# Minibinder design review: a metalloprotease from Candidatus Hadarchaeia

The target is a metalloprotease from unclassified Candidatus Hadarchaeia.

Target sequence: MNLKLKRDGLRAIDGHALKNFPRECCGLLLGKFGKNVIEVEEVVEAENVLGSPVAFEVDAELVFKAIKRAEKSGLELVGIYHSHPNIAAYVSSRDSEIMKLWQGFAWLIVSAAKERVVERKAYMPKDGEIGELEIAVM

Starting minibinder: MTEEELLEEIEKKAKRGDERYIGFAVLALKLRRKNKKKFKKVKELIEKNKKYLNEEQRKLLESLVKEVEESQ

This is the structural model for those sequences.
């Protein structure tokens, strides 16, 4: 299964991560669920309300507004992203707890150094497990 | 979508086995944390649909409900 993003969307995510370095950034992915692909059409940057280099949280009002806006455009919430400043793009113990509540959504983790994103990995929590997705760039 | 439509969507997804309802339930709990009456309605919806959850999902959701209640 693939998480499919536009180059502009990836560029926005990368820029968001670098702008917030060394703090974790986070945001939402809007798009469409396909049979073997999750297509990302739009990236919504969020404020990490924790302001932390090792943790993140997205404001619930922002999530709800994004879902409402996506509905008007024929899109839906398909995933979440966050960054790992100076840490590999693996699923941490803390990430795992949050992801398990977001079953069936894609999850994109970008590893950022000070001046560039060094790694991107995508995951999908499903059926109580967390599997890896292939990233495809359009 | 209104908040009432969100609750309807949660129930519809739960009944068809669509696990994404769990994240929407988390969202609904957090949106209603300052209104005890409306928060209670979300708790009741989660309990009503608890049979569609596996054991791990039940524990996670119950833990979240307690956490939000303690922050009220």
């Amino acid at each position: 299964m693939n998480l499919k993003l536009k180059r502009d969307g990836l560029r926005a995510i990368d820029g968001h991560a670098l702008k917030n370095f060394p703090r974790e950034c986070c945001g939402l992915l809007l798009g469409k669920f396909g049979k073997n692909v999750i297509e990302v059409e739009e990236v919504v940057e969020a404020e990490n309300v924790l302001g932390s280099p090792v943790a993140f949280e997205v404001d619930a009002e922002l999530v709800f507004k994004a879902i409402k806006r996506a509905e008007k455009s024929g899109l839906e919430l398909v995933g979440i992203y966050h960054s790992h400043p100076n840490i590999a793009a693996y699923v941490s113990s803390r990430d795992s707890e949050i992801m398990k509540l977001w079953q069936g959504f894609a999850w994109l983790i970008v590893s950022a150094a000070k001046e560039r994103v060094v790694e991107r990995k995508a995951y999908m929590p499903k059926d109580g497990e967390i599997g890896e997705l292939e990233i495809a760039v359009m | 979508m209104t908040e009432e439509e969100l609750l309807e969507e949660i129930e519809k997804k739960a009944k068809r086995g669509d696990e994404r309802y769990i994240g929407f339930a988390v969202l609904a709990l957090k949106l209603r944390r300052k209104n005890k009456k409306k928060f209670k309605k979300v708790k009741e919806l989660i309990e009503k649909n608890k049979k569609y959850l596996n054991e791990e999902q039940r524990k996670l959701l119950e833990s979240l409900v307690k956490e939000v209640e303690e922050s009220q």

All structures here are predicted, and every binding outcome is computed from them rather than measured.

## R20→Q and L31→M

Together, R20→Q and L31→M in the binder's second helix are predicted to weaken binding sharply. Q20 keeps arginine's contacts with target F33, G104 and F105, but trades the salt bridge to target E76 for a hydrogen bond to the G104 backbone. M31 still meets target A60 and F64 but loses E61. Either loss could matter, and the starting design remains the incumbent.

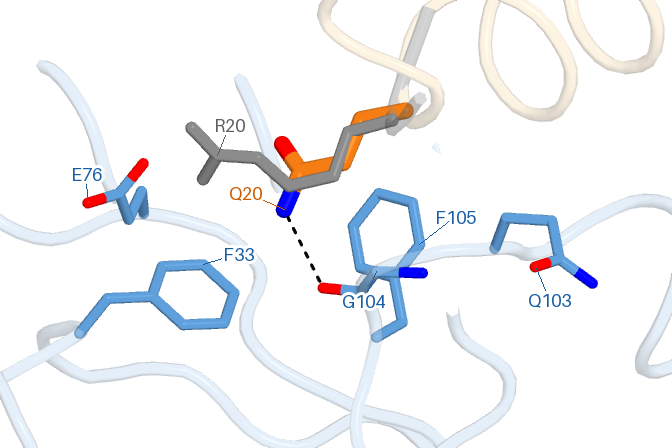
R20→Q is shown with the old side chain in gray, the new one in orange, and target F33, E76, G104 and F105 in blue. In every panel, a dashed line is a polar contact in that particular model; the description keeps to bonds found in a majority of the models.

## L60→E

In helix 4, L60→E is predicted to weaken binding. The leucine rests against target K100 and L101, whereas glutamate keeps only L101 and forms no salt bridge with the lysine. Nonpolar contact seems more useful here than an opposite charge.

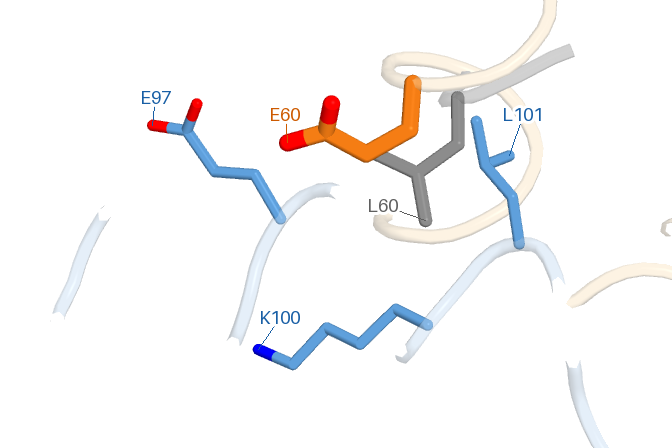
L60→E is shown with target E97, K100 and L101.

## L61→F

The neighboring substitution, L61→F, is predicted to weaken binding greatly. The leucine only grazes target L101, and the variant cannot be placed reliably on the target. The larger ring may disturb the binder's own packing, but the contacts do not settle this.

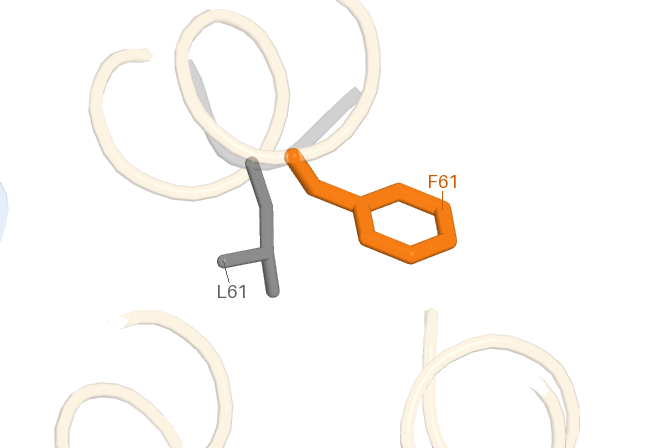
L61→F is overlaid on the incumbent's pose, with no target residue near enough to draw.

## L31→A

Shortening a helix 2 side chain with L31→A is predicted to weaken binding substantially. Leucine covers target A60, E61 and F64, which alanine hardly reaches. Elsewhere, binder E19 gains a salt bridge to target K126, while binder M1 loses its backbone hydrogen bond to target E71 and binder E3 leaves target F64. The missing hydrophobic bulk is the likeliest cause.

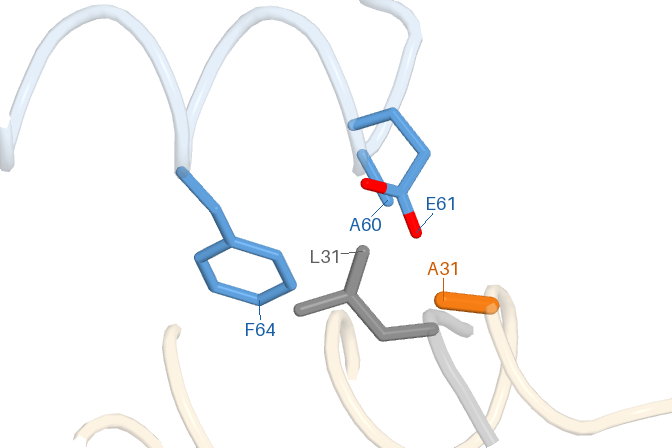
L31→A is shown with target A60, E61 and F64.

## L27→R

L27→R, also in helix 2, is predicted to weaken binding severely. The leucine sits on a nonpolar patch formed by target A60, V63 and F64, and with arginine no dependable binding arrangement emerges. This patch probably cannot repay the cost of stripping water from a charged group.

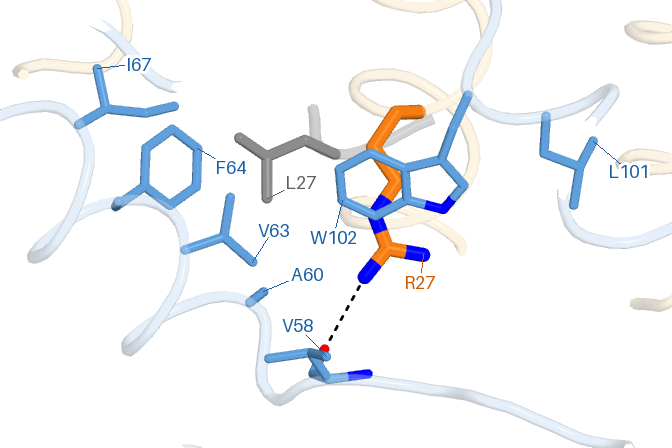
L27→R is shown among target residues including A60, V63, F64 and W102.

## F24→Y

Adding a hydroxyl in helix 2 through F24→Y is predicted to strengthen binding. Phenylalanine contacts target F105, and tyrosine keeps that contact while also reaching target I67. The gain plausibly comes from a longer aromatic side chain spanning more hydrophobic surface, since no new hydrogen bond to the target appears. This variant becomes the incumbent.

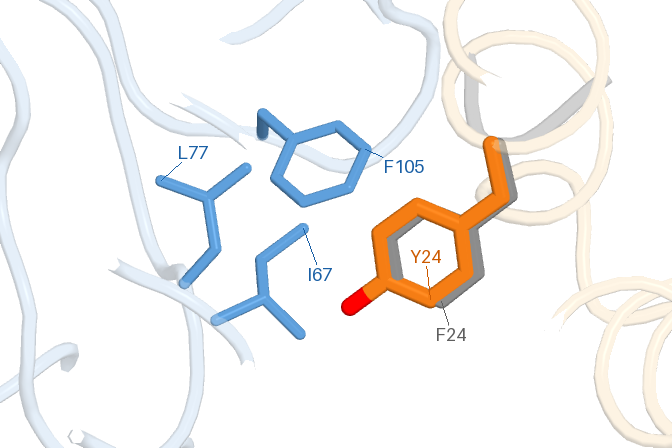
F24→Y is shown with target I67, L77 and F105.

## L31→A with Y24 in place

Repeated on the new incumbent, L31→A is again predicted to weaken binding sharply. Alanine retains target F64 but gives up A60 and E61. Binder L27 and A28 pick up target W102 and F64, respectively, while binder M1 loses target I67 and binder E3 loses target F64. The tyrosine evidently does not make the leucine dispensable.

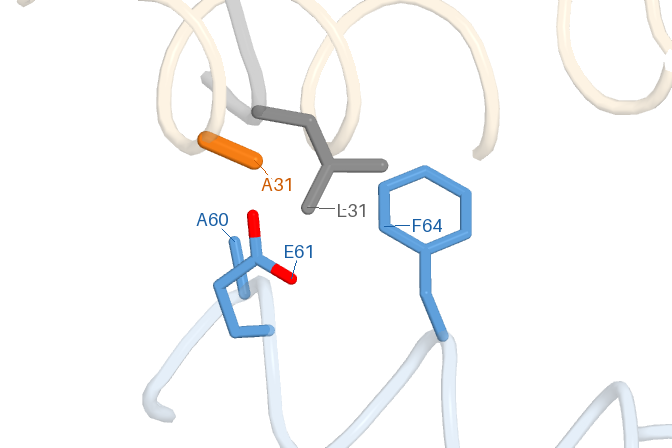
L31→A is shown beside target A60, E61 and F64.

## A14→I

The helix 1 substitution A14→I is predicted to strengthen binding and is carried forward. Neither residue makes a consistent contact with the target, so the interface does not explain the result. Better packing within the binder is one possibility.

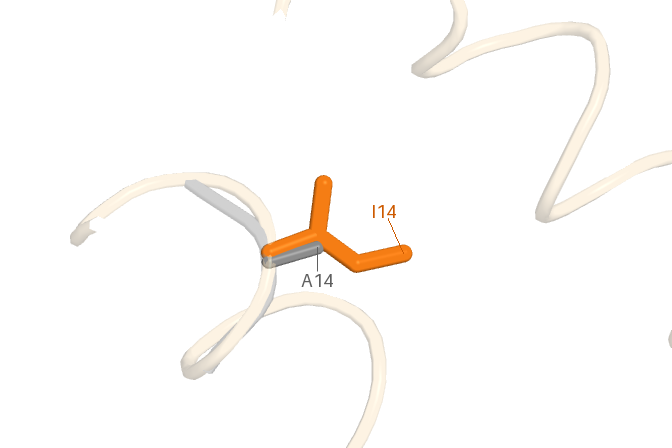
A14→I is shown with no target residue close enough to draw.

## M1→T and R20→V

Combining M1→T at the N-terminus with R20→V in helix 2 is predicted to weaken binding greatly. In the incumbent, M1 touches target F64 and I67 and makes a backbone hydrogen bond to E71, while binder R20 lies along target F33, G104 and F105 and pairs with E76. The variant has no trustworthy placement. Both replacements are shorter and valine cannot form the salt bridge, but their effects cannot be separated.

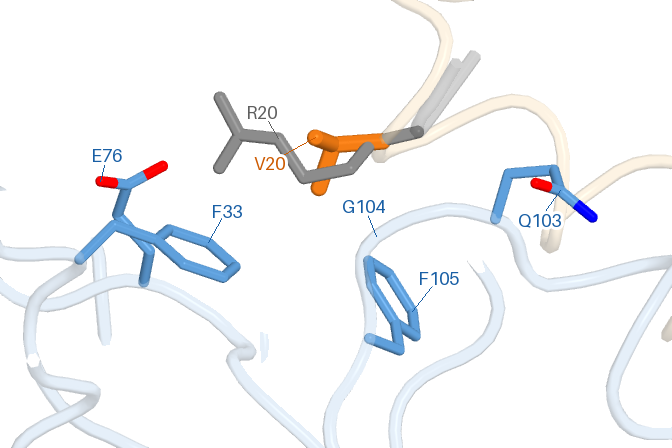
R20→V is shown with target F33, E76, G104 and F105.

## L27→N and L31→F

A variant carrying L27→N and L31→F is predicted to weaken binding severely. The two leucines together cover target A60, E61, V63 and F64, and without them the modelled complex is uncertain. Asparagine may be too polar for this surface, phenylalanine may be the wrong shape, or both.

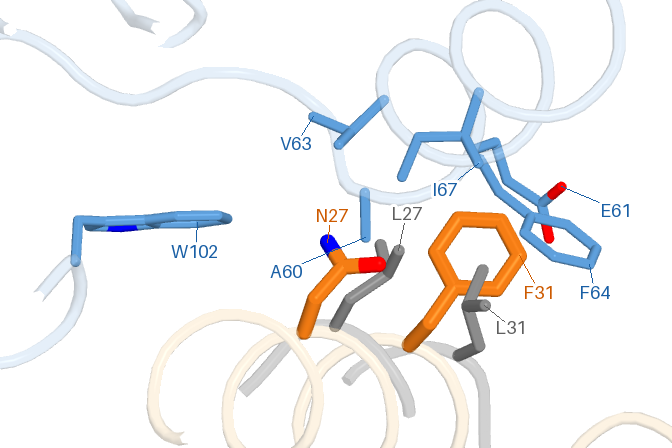
L27→N and L31→F are overlaid on the incumbent's pose near target A60, E61, V63 and F64.

## G23→S and L31→K

The helix 2 pair G23→S and L31→K is predicted to weaken binding by a wide margin. In the incumbent, G23 shares a backbone hydrogen bond with target L101, and binder L31 lies against target A60, E61 and F64. The variant finds no convincing position. Putting a charge in place of the leucine is a plausible cause, given the alanine results, though serine may contribute.

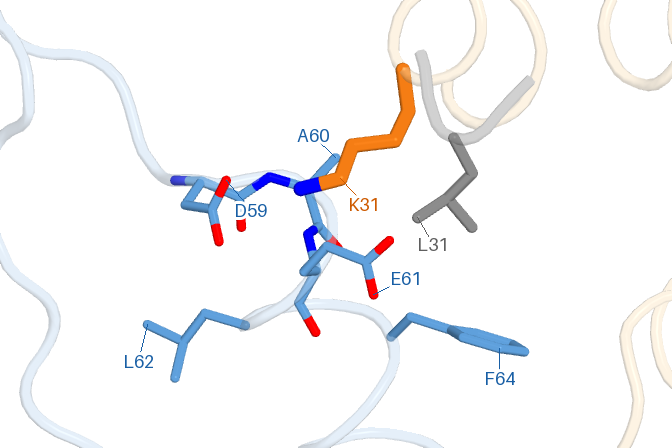
L31→K is overlaid on the incumbent's pose near target D59, A60, E61 and F64.

## G23→V and L64→Y

G23→V in helix 2 and L64→Y in helix 4 are jointly predicted to strengthen binding, and both enter the incumbent. Where glycine offers a backbone hydrogen bond, valine sets a side chain against target L101, W102 and F105. Binder Y64 also reaches target L101, whereas the leucine has no lasting target contact.

There are costs: binder Y24 loses target F105, binder L60 loses target L101, and binder K30 loses a salt bridge to target E57. Binder E5 also approaches the like-charged target E71. The new hydrophobic contacts appear to outweigh these, though neither substitution can take the credit alone.

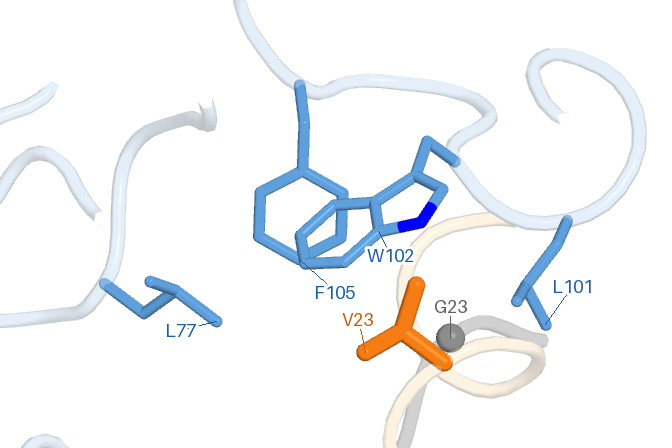
G23→V is shown with target L77, L101, W102 and F105.

## T2→W

In the N-terminal loop, T2→W is predicted to weaken binding. Tryptophan settles against target F64, which threonine only brushes, but binder M1 loses its contacts with target F64 and I67 and its hydrogen bond to E71. The large ring seems to displace more than it adds.

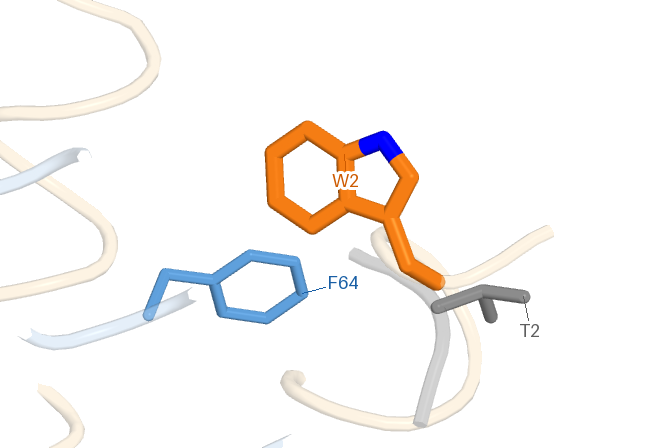
T2→W is shown with target F64.

## V23→K and L27→N

Introducing V23→K with L27→N is predicted to weaken binding greatly. The incumbent's valine meets target L101, W102 and F105, and its leucine meets target A60, V63 and F64. No reliable complex results, probably because charged and polar groups now face these hydrophobic patches. Each substitution's share is unknown.

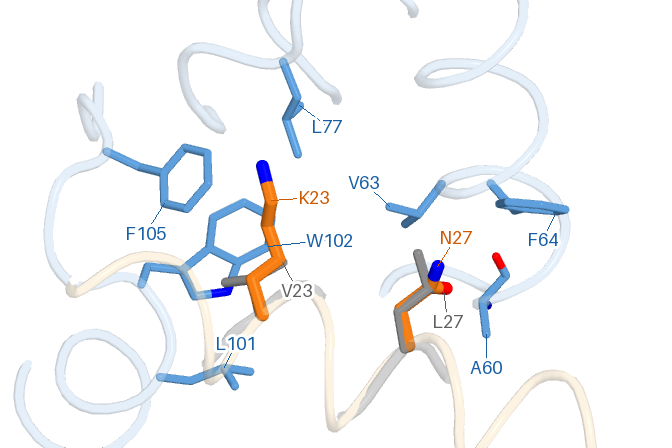
V23→K and L27→N are overlaid on the incumbent's pose near target A60, V63, F64, L101, W102 and F105.

## K40→E and Y64→L

Pairing K40→E in helix 3 with the reversion Y64→L is predicted to weaken binding. Binder position 40 has no persistent target contact in either form. The restored leucine still touches target L101, but binder V23 and V26 no longer do. Tyrosine may therefore help seat helix 2, although an effect of the charge reversal cannot be excluded.

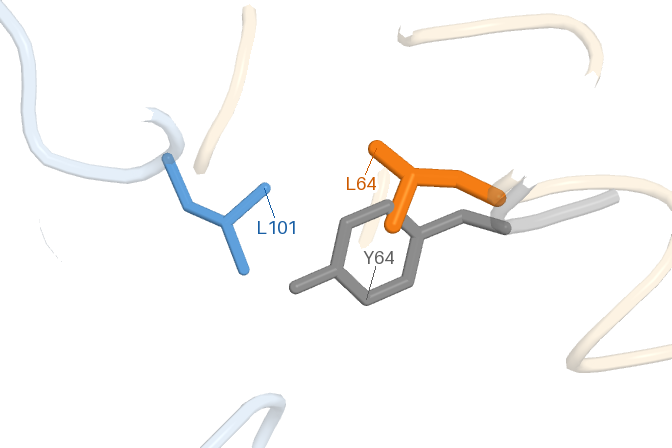
Y64→L is shown with target L101.

## L27→E

On its own, L27→E is predicted to weaken binding sharply. Glutamate meets the same target residues as leucine, A60, V63 and F64, so the likely problem is a carboxylate pressed against nonpolar surface. Binder M1 and E3 also leave target F64, and M1 loses its hydrogen bond to target E71.

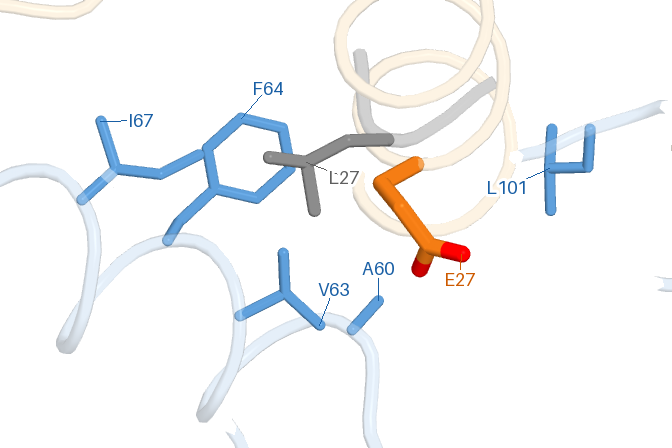
L27→E is shown with target A60, V63, F64, I67 and L101.

## L31→N

The substitution L31→N is predicted to weaken binding substantially. Asparagine stays against target A60 and hydrogen-bonds to the backbone of A60 and E61, but loses leucine's contact with F64. Binder M1 also leaves target F64 and I67, and touches E71 without its former hydrogen bond. The new polar bonds apparently cannot replace hydrophobic coverage.

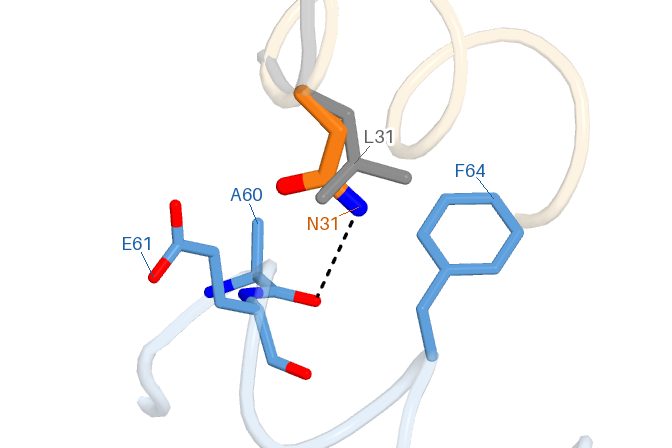
L31→N is shown with target A60, E61 and F64.

## The design with A14→I, G23→V, F24→Y and L64→Y

The best design overall carries A14→I, G23→V, F24→Y and L64→Y. Together they are predicted to strengthen binding greatly over the start, and the interface is modelled with confidence.

Final sequence: MTEEELLEEIEKKIKRGDERYIVYAVLALKLRRKNKKKFKKVKELIEKNKKYLNEEQRKLLESYVKEVEESQ

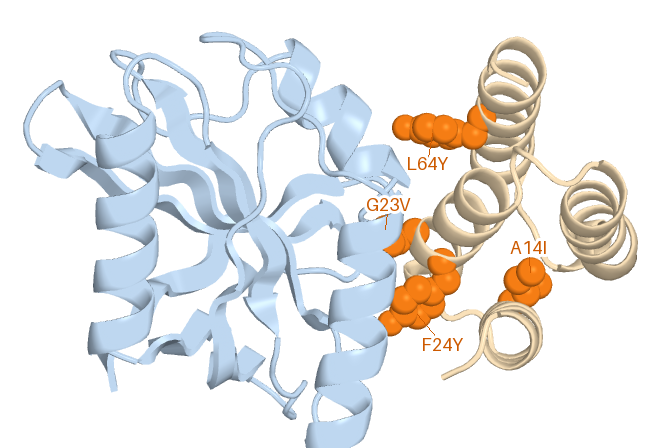
The final complex is shown with the target in pale blue, the binder in pale orange and the substituted side chains as orange spheres.

## What this target wants

The predictions favor a hydrophobic face on binder helix 2 that spans the target helix around F64 and the target segment from L101 to F105. The clearest evidence supports leucine at binder positions 27 and 31, where every variant with a replacement fares far worse. Binder position 24 favors tyrosine, which reaches target I67. Binder V23 and Y64 are favored as a pair around target L101, and binder L60 is preferred to glutamate beside target K100.

At the edges, binder R20 pairing with target E76 and binder M1 lying on target F64 and I67 look worth keeping, though neither is tested alone. Away from the interface, the predictions prefer isoleucine to alanine at binder position 14.

They disfavor charge at binder position 27, small or polar side chains at 31, tryptophan at 2 and phenylalanine at 61. A new contact or hydrogen bond is a poor trade in these models when it uncovers target F64 or pulls binder M1 away from it.